Engineer: The target is bacterial ribosomal RNA small subunit methyltransferase E: MRAGARRRRPCYGPAMPATPAWPPASTPRLFVDTPLGPDAAPVVDGAAAHYLLHVMRLKSGDPLLLFDNRSGEWLATVADAGKRALTVRIERRMRAIEAVPDLWLCFAPVKKARLDWIIEKATELGVARLQPVITERTIVERVKRERLEAQIVEACEQCGRTALPALAEPVKLPALLRDWPEDRALLFADEAGGAPFGTVDAPAPAAILTGPEGGFTERERAALLACPAVRRIALGPRILRAETAAVAATALWMAQHGDWGTAAGKVSPEA

The starting minibinder is: GDDDDDDEYKREFRRYQREADRLIERIYDRGIKNRKFLRILYRYYRIVRQFKYDDDVEEKKDQIRDVVRELRELLR

Co-folded model of the target and the binder:
């Protein structure tokens, strides 16, 4: 008489000695805008379902990774693969939601291609918030929110973020400065001057401000220099385009004050 | 006008989408599942998702045409 241990059947990880790691490196990783959890049974539809069912050809039992900007990243398997939607079974949490460094990127919207690059790269670099700022020389009339949100999601799906940056509503520069929080340093990349970035002490909470293609007017510069939270920074001896300045300043900040001093993977803001 | 042009670009986009799906099936039938292919598949997904939100329909049509071209190259 064999009374088997009913403790468990092997799950994906430990049941596969001498075989490729599970889930495979090719496992699709997608954001879902519904809460996940050990008891969740999310349904995936729309463009994501088309991708998973028709492009990736997932079948019942195939793995996928999901994150929800709330609870972290979860391993799931396809439970039912319909024609236009699939249901999944949540298996386990792979990673907790990350705590990204409290850095805002405040940027003047630039033309579409360069704007898209700023959004994608700032997200990859780990900013907590993307703040569009309308300046006197901003020539872009509209910021199409849904398009930028999709780009943020795409960047997070590709770079492994479990927490999306917030996308703020656009604000005019005078209003931004009037309401600026006292405890947040505002790093202003000023072409007319500034301290070398490495000499500026601006730990979290912080923000970086970059201007439009045409730069800031003298009136705007005067308002910025009058703001007590502003720290002028220099980004080297050559003039940088707005999108280059945004990414370079963000990268330098992450290296000096952010999470680039920790090992890859989970980051603890209090450690 | 602009509406008529956009409608034609949308029809072209959908034609390329169907062609991409046919090519993907053929690539799977050959047993190809490498990193280059998977990157093309995710880019295809990005374009389809963006098509819902981006007013520049001609750009999206051109981008999906480029996906179709790359998928054909994998089959050569």
């Amino acid at each position: 008489m064999r009374a088997g241990a009913r403790r468990r059947r092997p799950c994906y990880g430990p049941a596969m000695p001498a075989t490729p790691a599970w889930p495979p490196a090719s496992t699709p990783r997608l954001f879902v805008d519904t809460p996940l959890g050990p008891d969740a049974a999310p349904v995936v539809d729309g463009a994501a379902a088309h991708y998973l069912l028709h492009v990736m050809r997932l079948k019942s039992g195939d793995p996928l990774l999901l994150f929800d900007n709330r609870s972290g990243e979860w391993l799931a398997t396809v439970a039912d693969a319909g024609k236009r939607a699939l249901t999944v079974r949540i298996e386990r949490r792979m990673r907790a939601i990350e705590a990204v460094p409290d850095l805002w990127l405040c940027f003047a919207p630039v033309k579409k291609a360069r704007l898209d690059w700023i959004i994608e790269k700032a997200t990859e670099l780990g900013v907590a918030r993307l703040q569009p700022v309308i300046t006197e020389r901003t020539i872009v009339e509209r910021v199409k929110r849904e398009r930028l949100e999709a780009q943020i999601v795409e960047a997070c799906e590709q770079c492994g973020r479990t927490a999306l940056p917030a996308l703020a509503e656009p604000v005019k520069l005078p209003a931004l400065l009037r309401d600026w929080p006292e405890d947040r340093a505002l790093l202003f990349a000023d072409e007319a001057g500034g301290a070398p970035f490495g000499t500026v002490d601006a730990p979290a909470p912080a923000a970086i401000l970059t201007g439009p293609e045409g730069g800031f007017t003298e009136r705007e510069r005067a308002a910025l220099l009058a703001c007590p939270a502003v720290r002028r920074i220099a980004l080297g001896p050559r003039i940088l385009r707005a999108e280059t300045a945004a990414v370079a300043a963000t990268a330098l900040w992450m290296a000096q004050h952010g999470d680039w001093g920790t090992a890859a993977g989970k980051v603890s803001p209090e450690a | 006008g602009d509406d008529d042009d956009d409608d034609e670009y949308k029809r072209e986009f959908r034609r390329y989408q169907r062609e991409a799906d046919r090519l993907i099936e053929r690539i799977y039938d050959r047993g190809i599942k490498n990193r280059k292919f998977l990157r093309i598949l995710y880019r295809y997904y990005r374009i389809v998702r963006q098509f819902k939100y981006d007013d520049d329909v001609e750009e999206k049509k051109d981008q999906i045409r480029d996906v179709v071209r790359e998928l054909r190259e994998l089959l050569r």

Analyst: Every structure and binding outcome here is a computational prediction, not a measurement.

Engineer: Binder Tyr45, in helix 2, packs against the target's Leu30, Ala47, Ala48 and Tyr51. How does Y45L affect complex formation?

Analyst: It is predicted to be strongly disfavoured relative to the parent sequence, meaning the best design so far. No reliable pose emerges. Leucine is hydrophobic but probably too short to replace the ring.

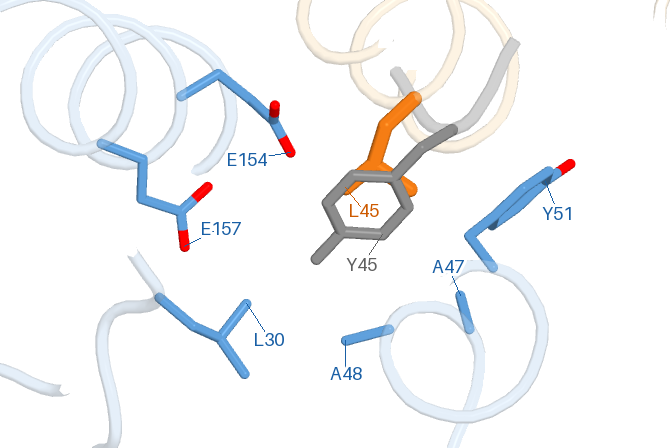
Y45L near target Leu30, Ala47, Ala48 and Tyr51, with the old side chain gray, the new one orange and target residues blue. In every panel, a dashed line is a polar contact in that particular model; the text follows the consensus of the predictions, so the two can differ.

Engineer: Binder Arg49, also in helix 2, forms salt bridges with target Glu154 and Glu157. Can I order R49H without worrying about losing binding?

Analyst: No, predicted binding drops sharply, and the mutant has no dependable placement. Histidine is shorter and mostly neutral, so it likely serves these glutamates poorly.

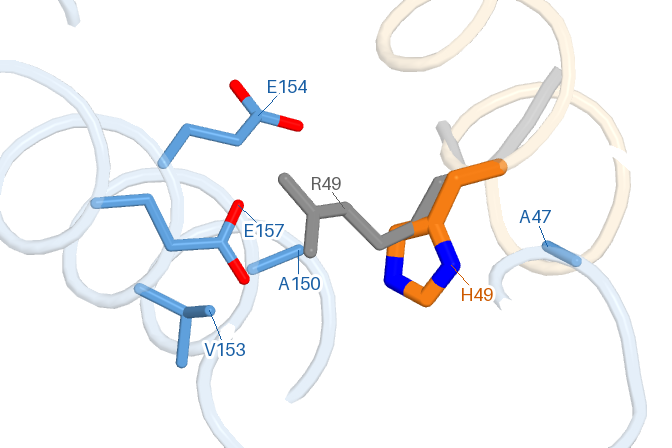
R49H laid onto the earlier design's pose, near target Glu154 and Glu157.

Engineer: Does Y45M, replacing the binder ring beside target Leu30 and Tyr51, hold the target more firmly than the parent sequence does?

Analyst: No, far less firmly in the prediction, again without a trustworthy pose. Methionine's length and flexibility apparently cannot substitute for a broad, flat ring.

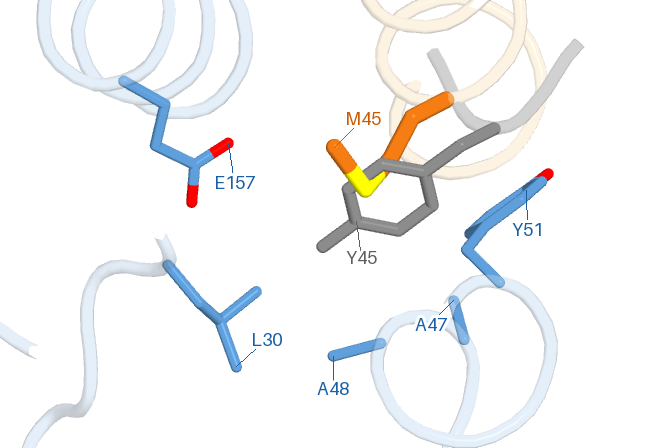
Y45M near target Leu30, Ala47, Ala48 and Tyr51.

Engineer: What does Y45I do to binding at that same patch?

Analyst: Decline, and a steep one as modelled, with the docking left uncertain. Three non-aromatic replacements fare alike, suggesting that the site needs tyrosine's shape, perhaps its hydroxyl too, beyond mere hydrophobicity.

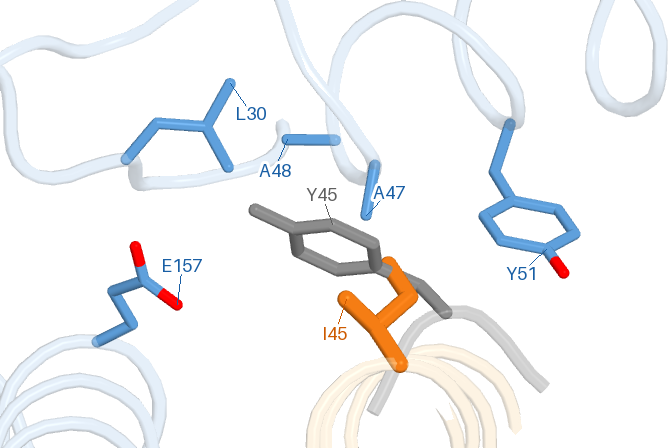
Y45I near target Leu30, Ala47, Ala48 and Tyr51.

Engineer: Binder Tyr42, in helix 2, rests on target Tyr51 and Gln158 and hydrogen-bonds to Glu157. What do you predict for Y42F?

Analyst: Complex formation is predicted to be disfavoured. Phenylalanine only grazes those residues. The missing hydroxyl probably both supplies the hydrogen bond and keeps the ring seated.

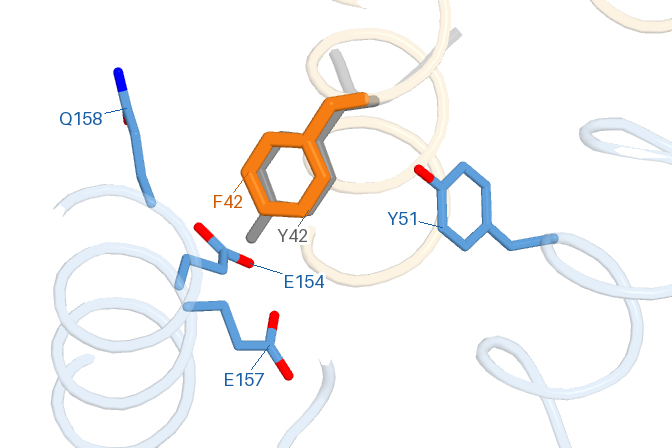
Y42F near target Tyr51, Glu157 and Gln158.

Engineer: Binder Tyr53, late in helix 2, packs against target Glu146. Is Y53F safe to order?

Analyst: No, binding is expected to fall sharply. The ring still meets Glu146, although binder Asp54 loses its packing against target Arg147. The hydroxyl seems to matter, but these contacts hardly explain so large a loss.

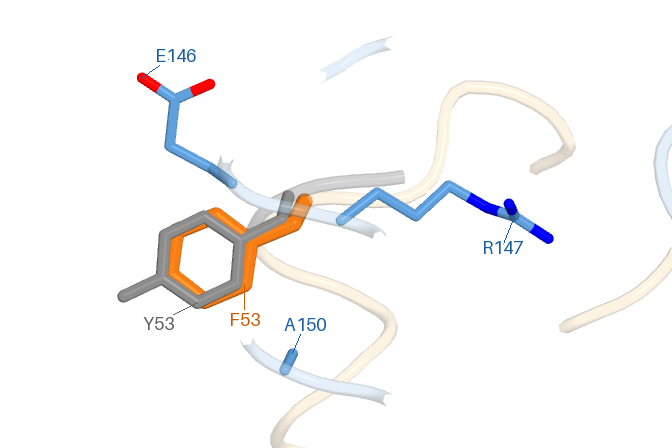
Y53F near target Glu146, Arg147 and Ala150.

Engineer: Binder Lys33 sits in a loop with no lasting target contact. I'm curious whether K33F gives a firmer hold.

Analyst: Yes, the predicted hold is firmer. Phe33 packs against target Ser26, plausibly extending the buried surface where lysine offered little. This mutant becomes the parent sequence.

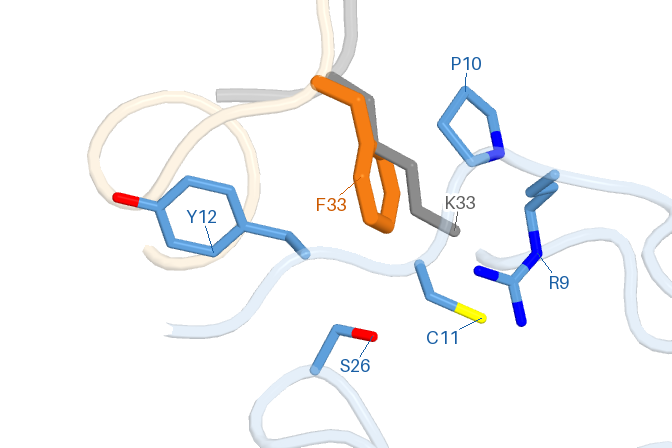
K33F near target Pro10, Cys11, Tyr12 and Ser26.

Engineer: In this background, binder Arg49 only brushes target Ala47, Ala150, Val153, Glu154 and Glu157. Give me a verdict on R49H here.

Analyst: Decline, predicted to be large, with no convincing pose. Such light contacts don't explain it, though arginine's charge may still help beside the glutamates.

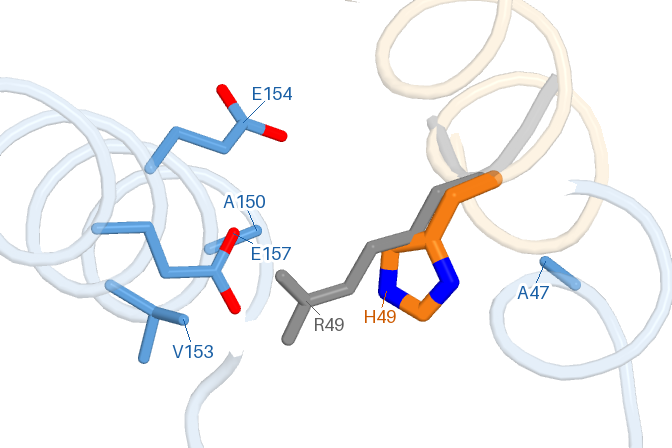
R49H laid onto the earlier design's pose, near target Ala150, Val153, Glu154 and Glu157.

Engineer: Binder Gln50, in helix 2, hydrogen-bonds to target Glu154. How does Q50M affect complex formation?

Analyst: It is predicted to be about unaffected. Methionine lies against target Arg147, Ala150, Gln151 and Glu154. Binder Arg46 gains a salt bridge to Glu154, while binder Tyr42 loses a hydrogen bond to that glutamate's backbone. Gains and losses seem to cancel, and Gln50 stays.

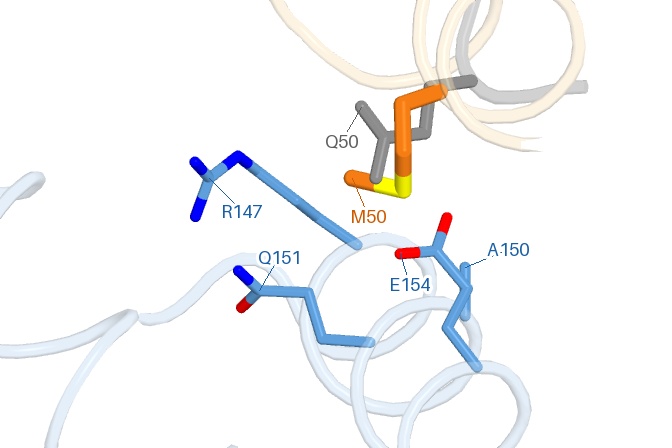
Q50M near target Arg147, Ala150, Gln151 and Glu154.

Engineer: Binder Tyr28, in helix 1, hydrogen-bonds to the backbone of target Val55 and Met56 and packs against Arg57. Can I order Y28H without losing binding?

Analyst: Yes, predicted binding improves. Histidine keeps the Val55 bond and Arg57 packing. Elsewhere on the binder, Asp21 now hydrogen-bonds to target His50, Ile24 meets target Val55, and Asp29 forms a salt bridge with target Arg57. The smaller ring may let helix 1 settle closer. The swap joins K33F in the parent sequence.

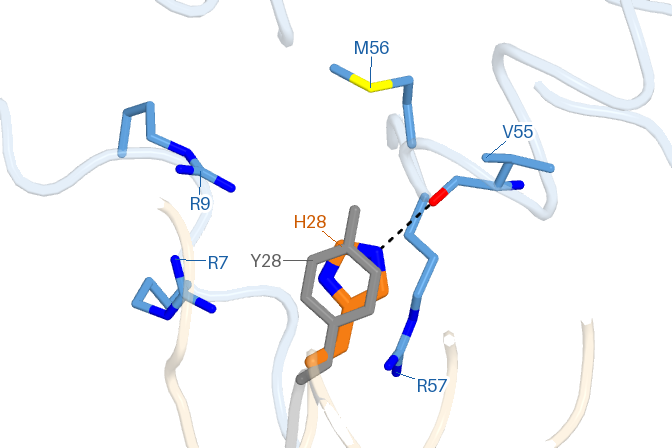
Y28H near target Val55, Met56 and Arg57.

Engineer: Binder Arg30, in helix 1, has no consistent target contact. Does R30I bind more firmly?

Analyst: No, about as firmly in the prediction. Isoleucine finds no regular partner either, so its hydrophobic surface presumably adds nothing. The swap is not kept.

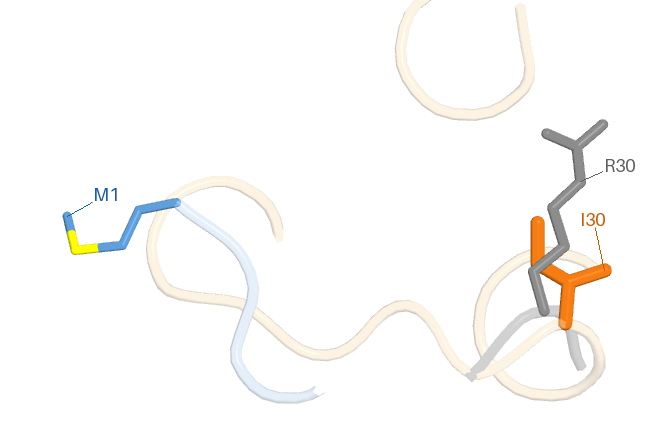
R30I with target Met1.

Engineer: Binder Glu25, in helix 1, skims target Arg57. What is the effect of E25D?

Analyst: None is predicted, so Glu25 remains. Aspartate does form a salt bridge with Arg57, but an exposed ion pair competes with water and may be worth little.

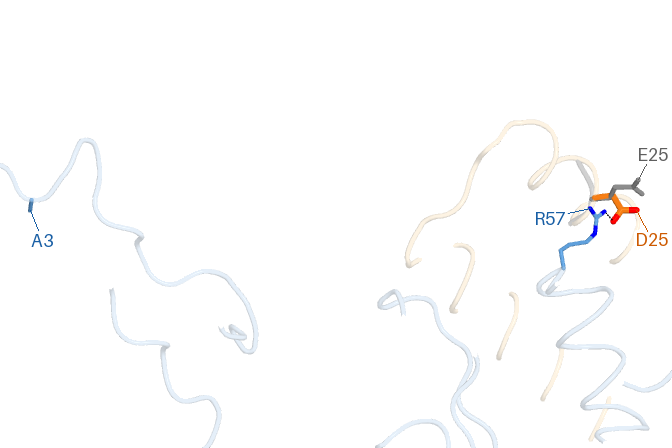
E25D near target Ala3 and Arg57.

Engineer: R30E reverses the charge of binder Arg30, which lacks a stable target partner. What happens to complex formation?

Analyst: It is predicted to be essentially unchanged, and Arg30 stays. Glutamate makes no lasting contact either. Positive, negative and hydrophobic side chains perform alike, suggesting this position lies outside the interface.

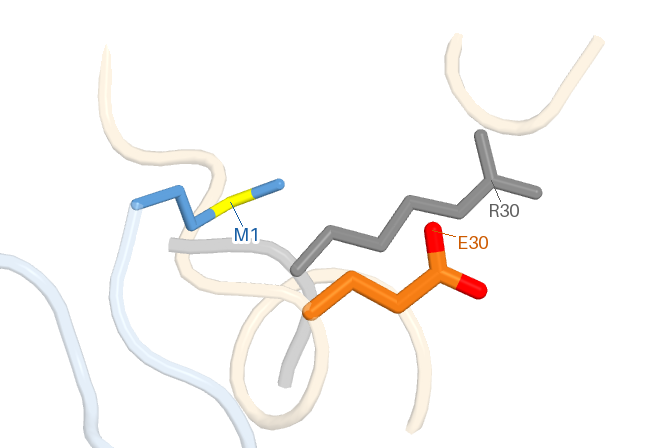
R30E with target Met1.

Engineer: In the current parent sequence, binder Arg49 packs against target Glu154 and pairs with both it and Glu157. Can I order R49L without worry?

Analyst: No, binding likely drops a long way, with no credible pose predicted. Leucine can mimic part of arginine's hydrocarbon stem but, like histidine, lacks the reach and dependable charge this acidic patch seems to want.

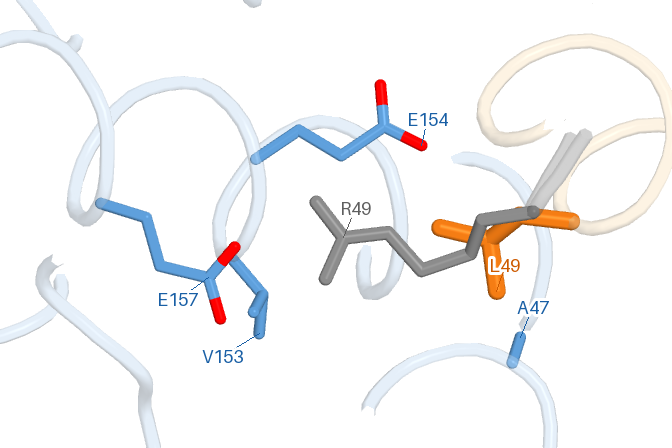
R49L near target Val153, Glu154 and Glu157.

Engineer: Binder Leu41, in helix 2, packs against target Val55 and Met56. Does L41G leave the target more firmly bound?

Analyst: Yes, more firmly as modelled. Glycine makes only glancing contact with target Tyr51 and Val55, but binder Phe33 now packs against target Met56. Binder Asp29 loses its bridge to target Arg57, and binder Tyr53 its contact with target Ala150. Glycine usually destabilizes helices, so this is surprising; removing leucine may make room for Phe33 to reach Met56. The swap enters the parent sequence.

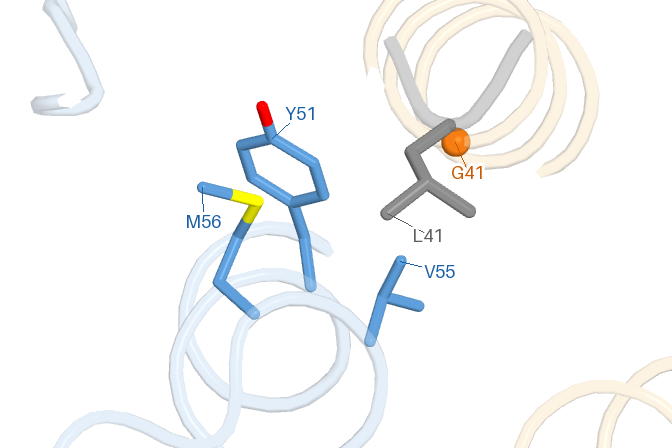
L41G near target Tyr51, Val55 and Met56.

Engineer: Binder Arg49 now packs against target Glu154 and bridges to Glu157. A verdict on R49H in this background?

Analyst: Decline, again predicted to be severe. The binder shifts, and His49 lies against target Ala47. Binder Asp21 and Tyr44 lose their contacts with target His50, and binder Tyr42 loses its bond to target Glu154's backbone. Arginine probably helps set the position of the whole binder, so it stays.

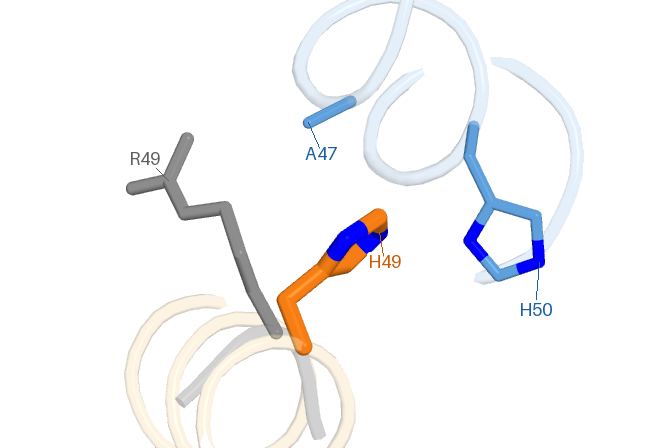
R49H with the old binder laid onto the new pose, near target Ala47 and His50.

Engineer: Binder Arg35, early in helix 2, makes no persistent target contact. What do you predict for R35E?

Analyst: Complex formation is predicted to be about the same. Glutamate also stays clear of the target, which likely explains why the charge reversal matters little. The swap is not adopted.

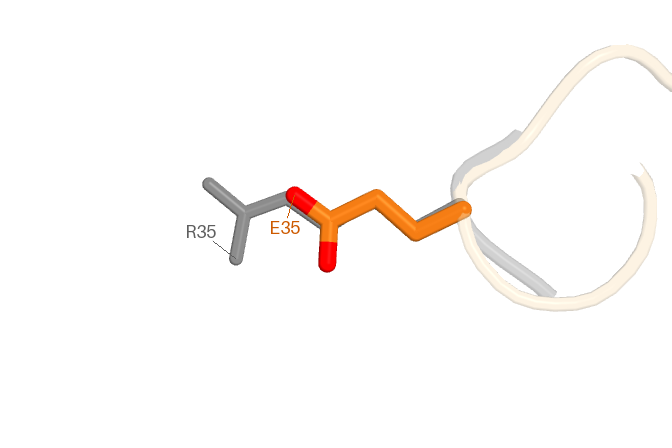
R35E, with no target residue close enough to be drawn.

Engineer: Which design comes out best overall?

Analyst: The one combining K33F, Y28H and L41G, which has a confidently modelled interface and is predicted to bind far better than the start: GDDDDDDEYKREFRRYQREADRLIERIHDRGIFNRKFLRIGYRYYRIVRQFKYDDDVEEKKDQIRDVVRELRELLR

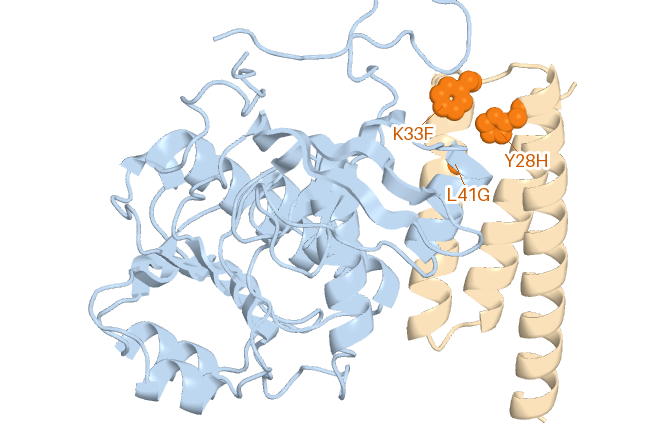
The final complex, with the target pale blue, the binder pale orange and side chains that differ from the start as orange spheres.

Engineer: What does this target want from a binder?

Analyst: The predictions favour an interface built on the binder's helix 2. They call for Tyr45 against target Leu30, Ala47, Ala48 and Tyr51, and long, positive Arg49 beside target Glu154 and Glu157. Binder Tyr42 and Tyr53 do better with their hydroxyls, the first bonding to target Glu157 and the second lying along target Glu146 and Arg147.

Around target Val55, Met56 and Arg57, they favour a compact hydrogen-bonding ring at binder position 28, an aromatic at 33 and, with those present, glycine over leucine at 41. Binder Asp54 and Glu59 also pair with target Lys112, and binder Asp55 with target Lys144, though no swap tests those bridges.

The swaps to avoid are aliphatic side chains or methionine at binder position 45, histidine or leucine at 49, and phenylalanine at 42 or 53. Those tried at 25, 30, 35 and 50 are tolerated but bring no predicted gain, even when they add contacts.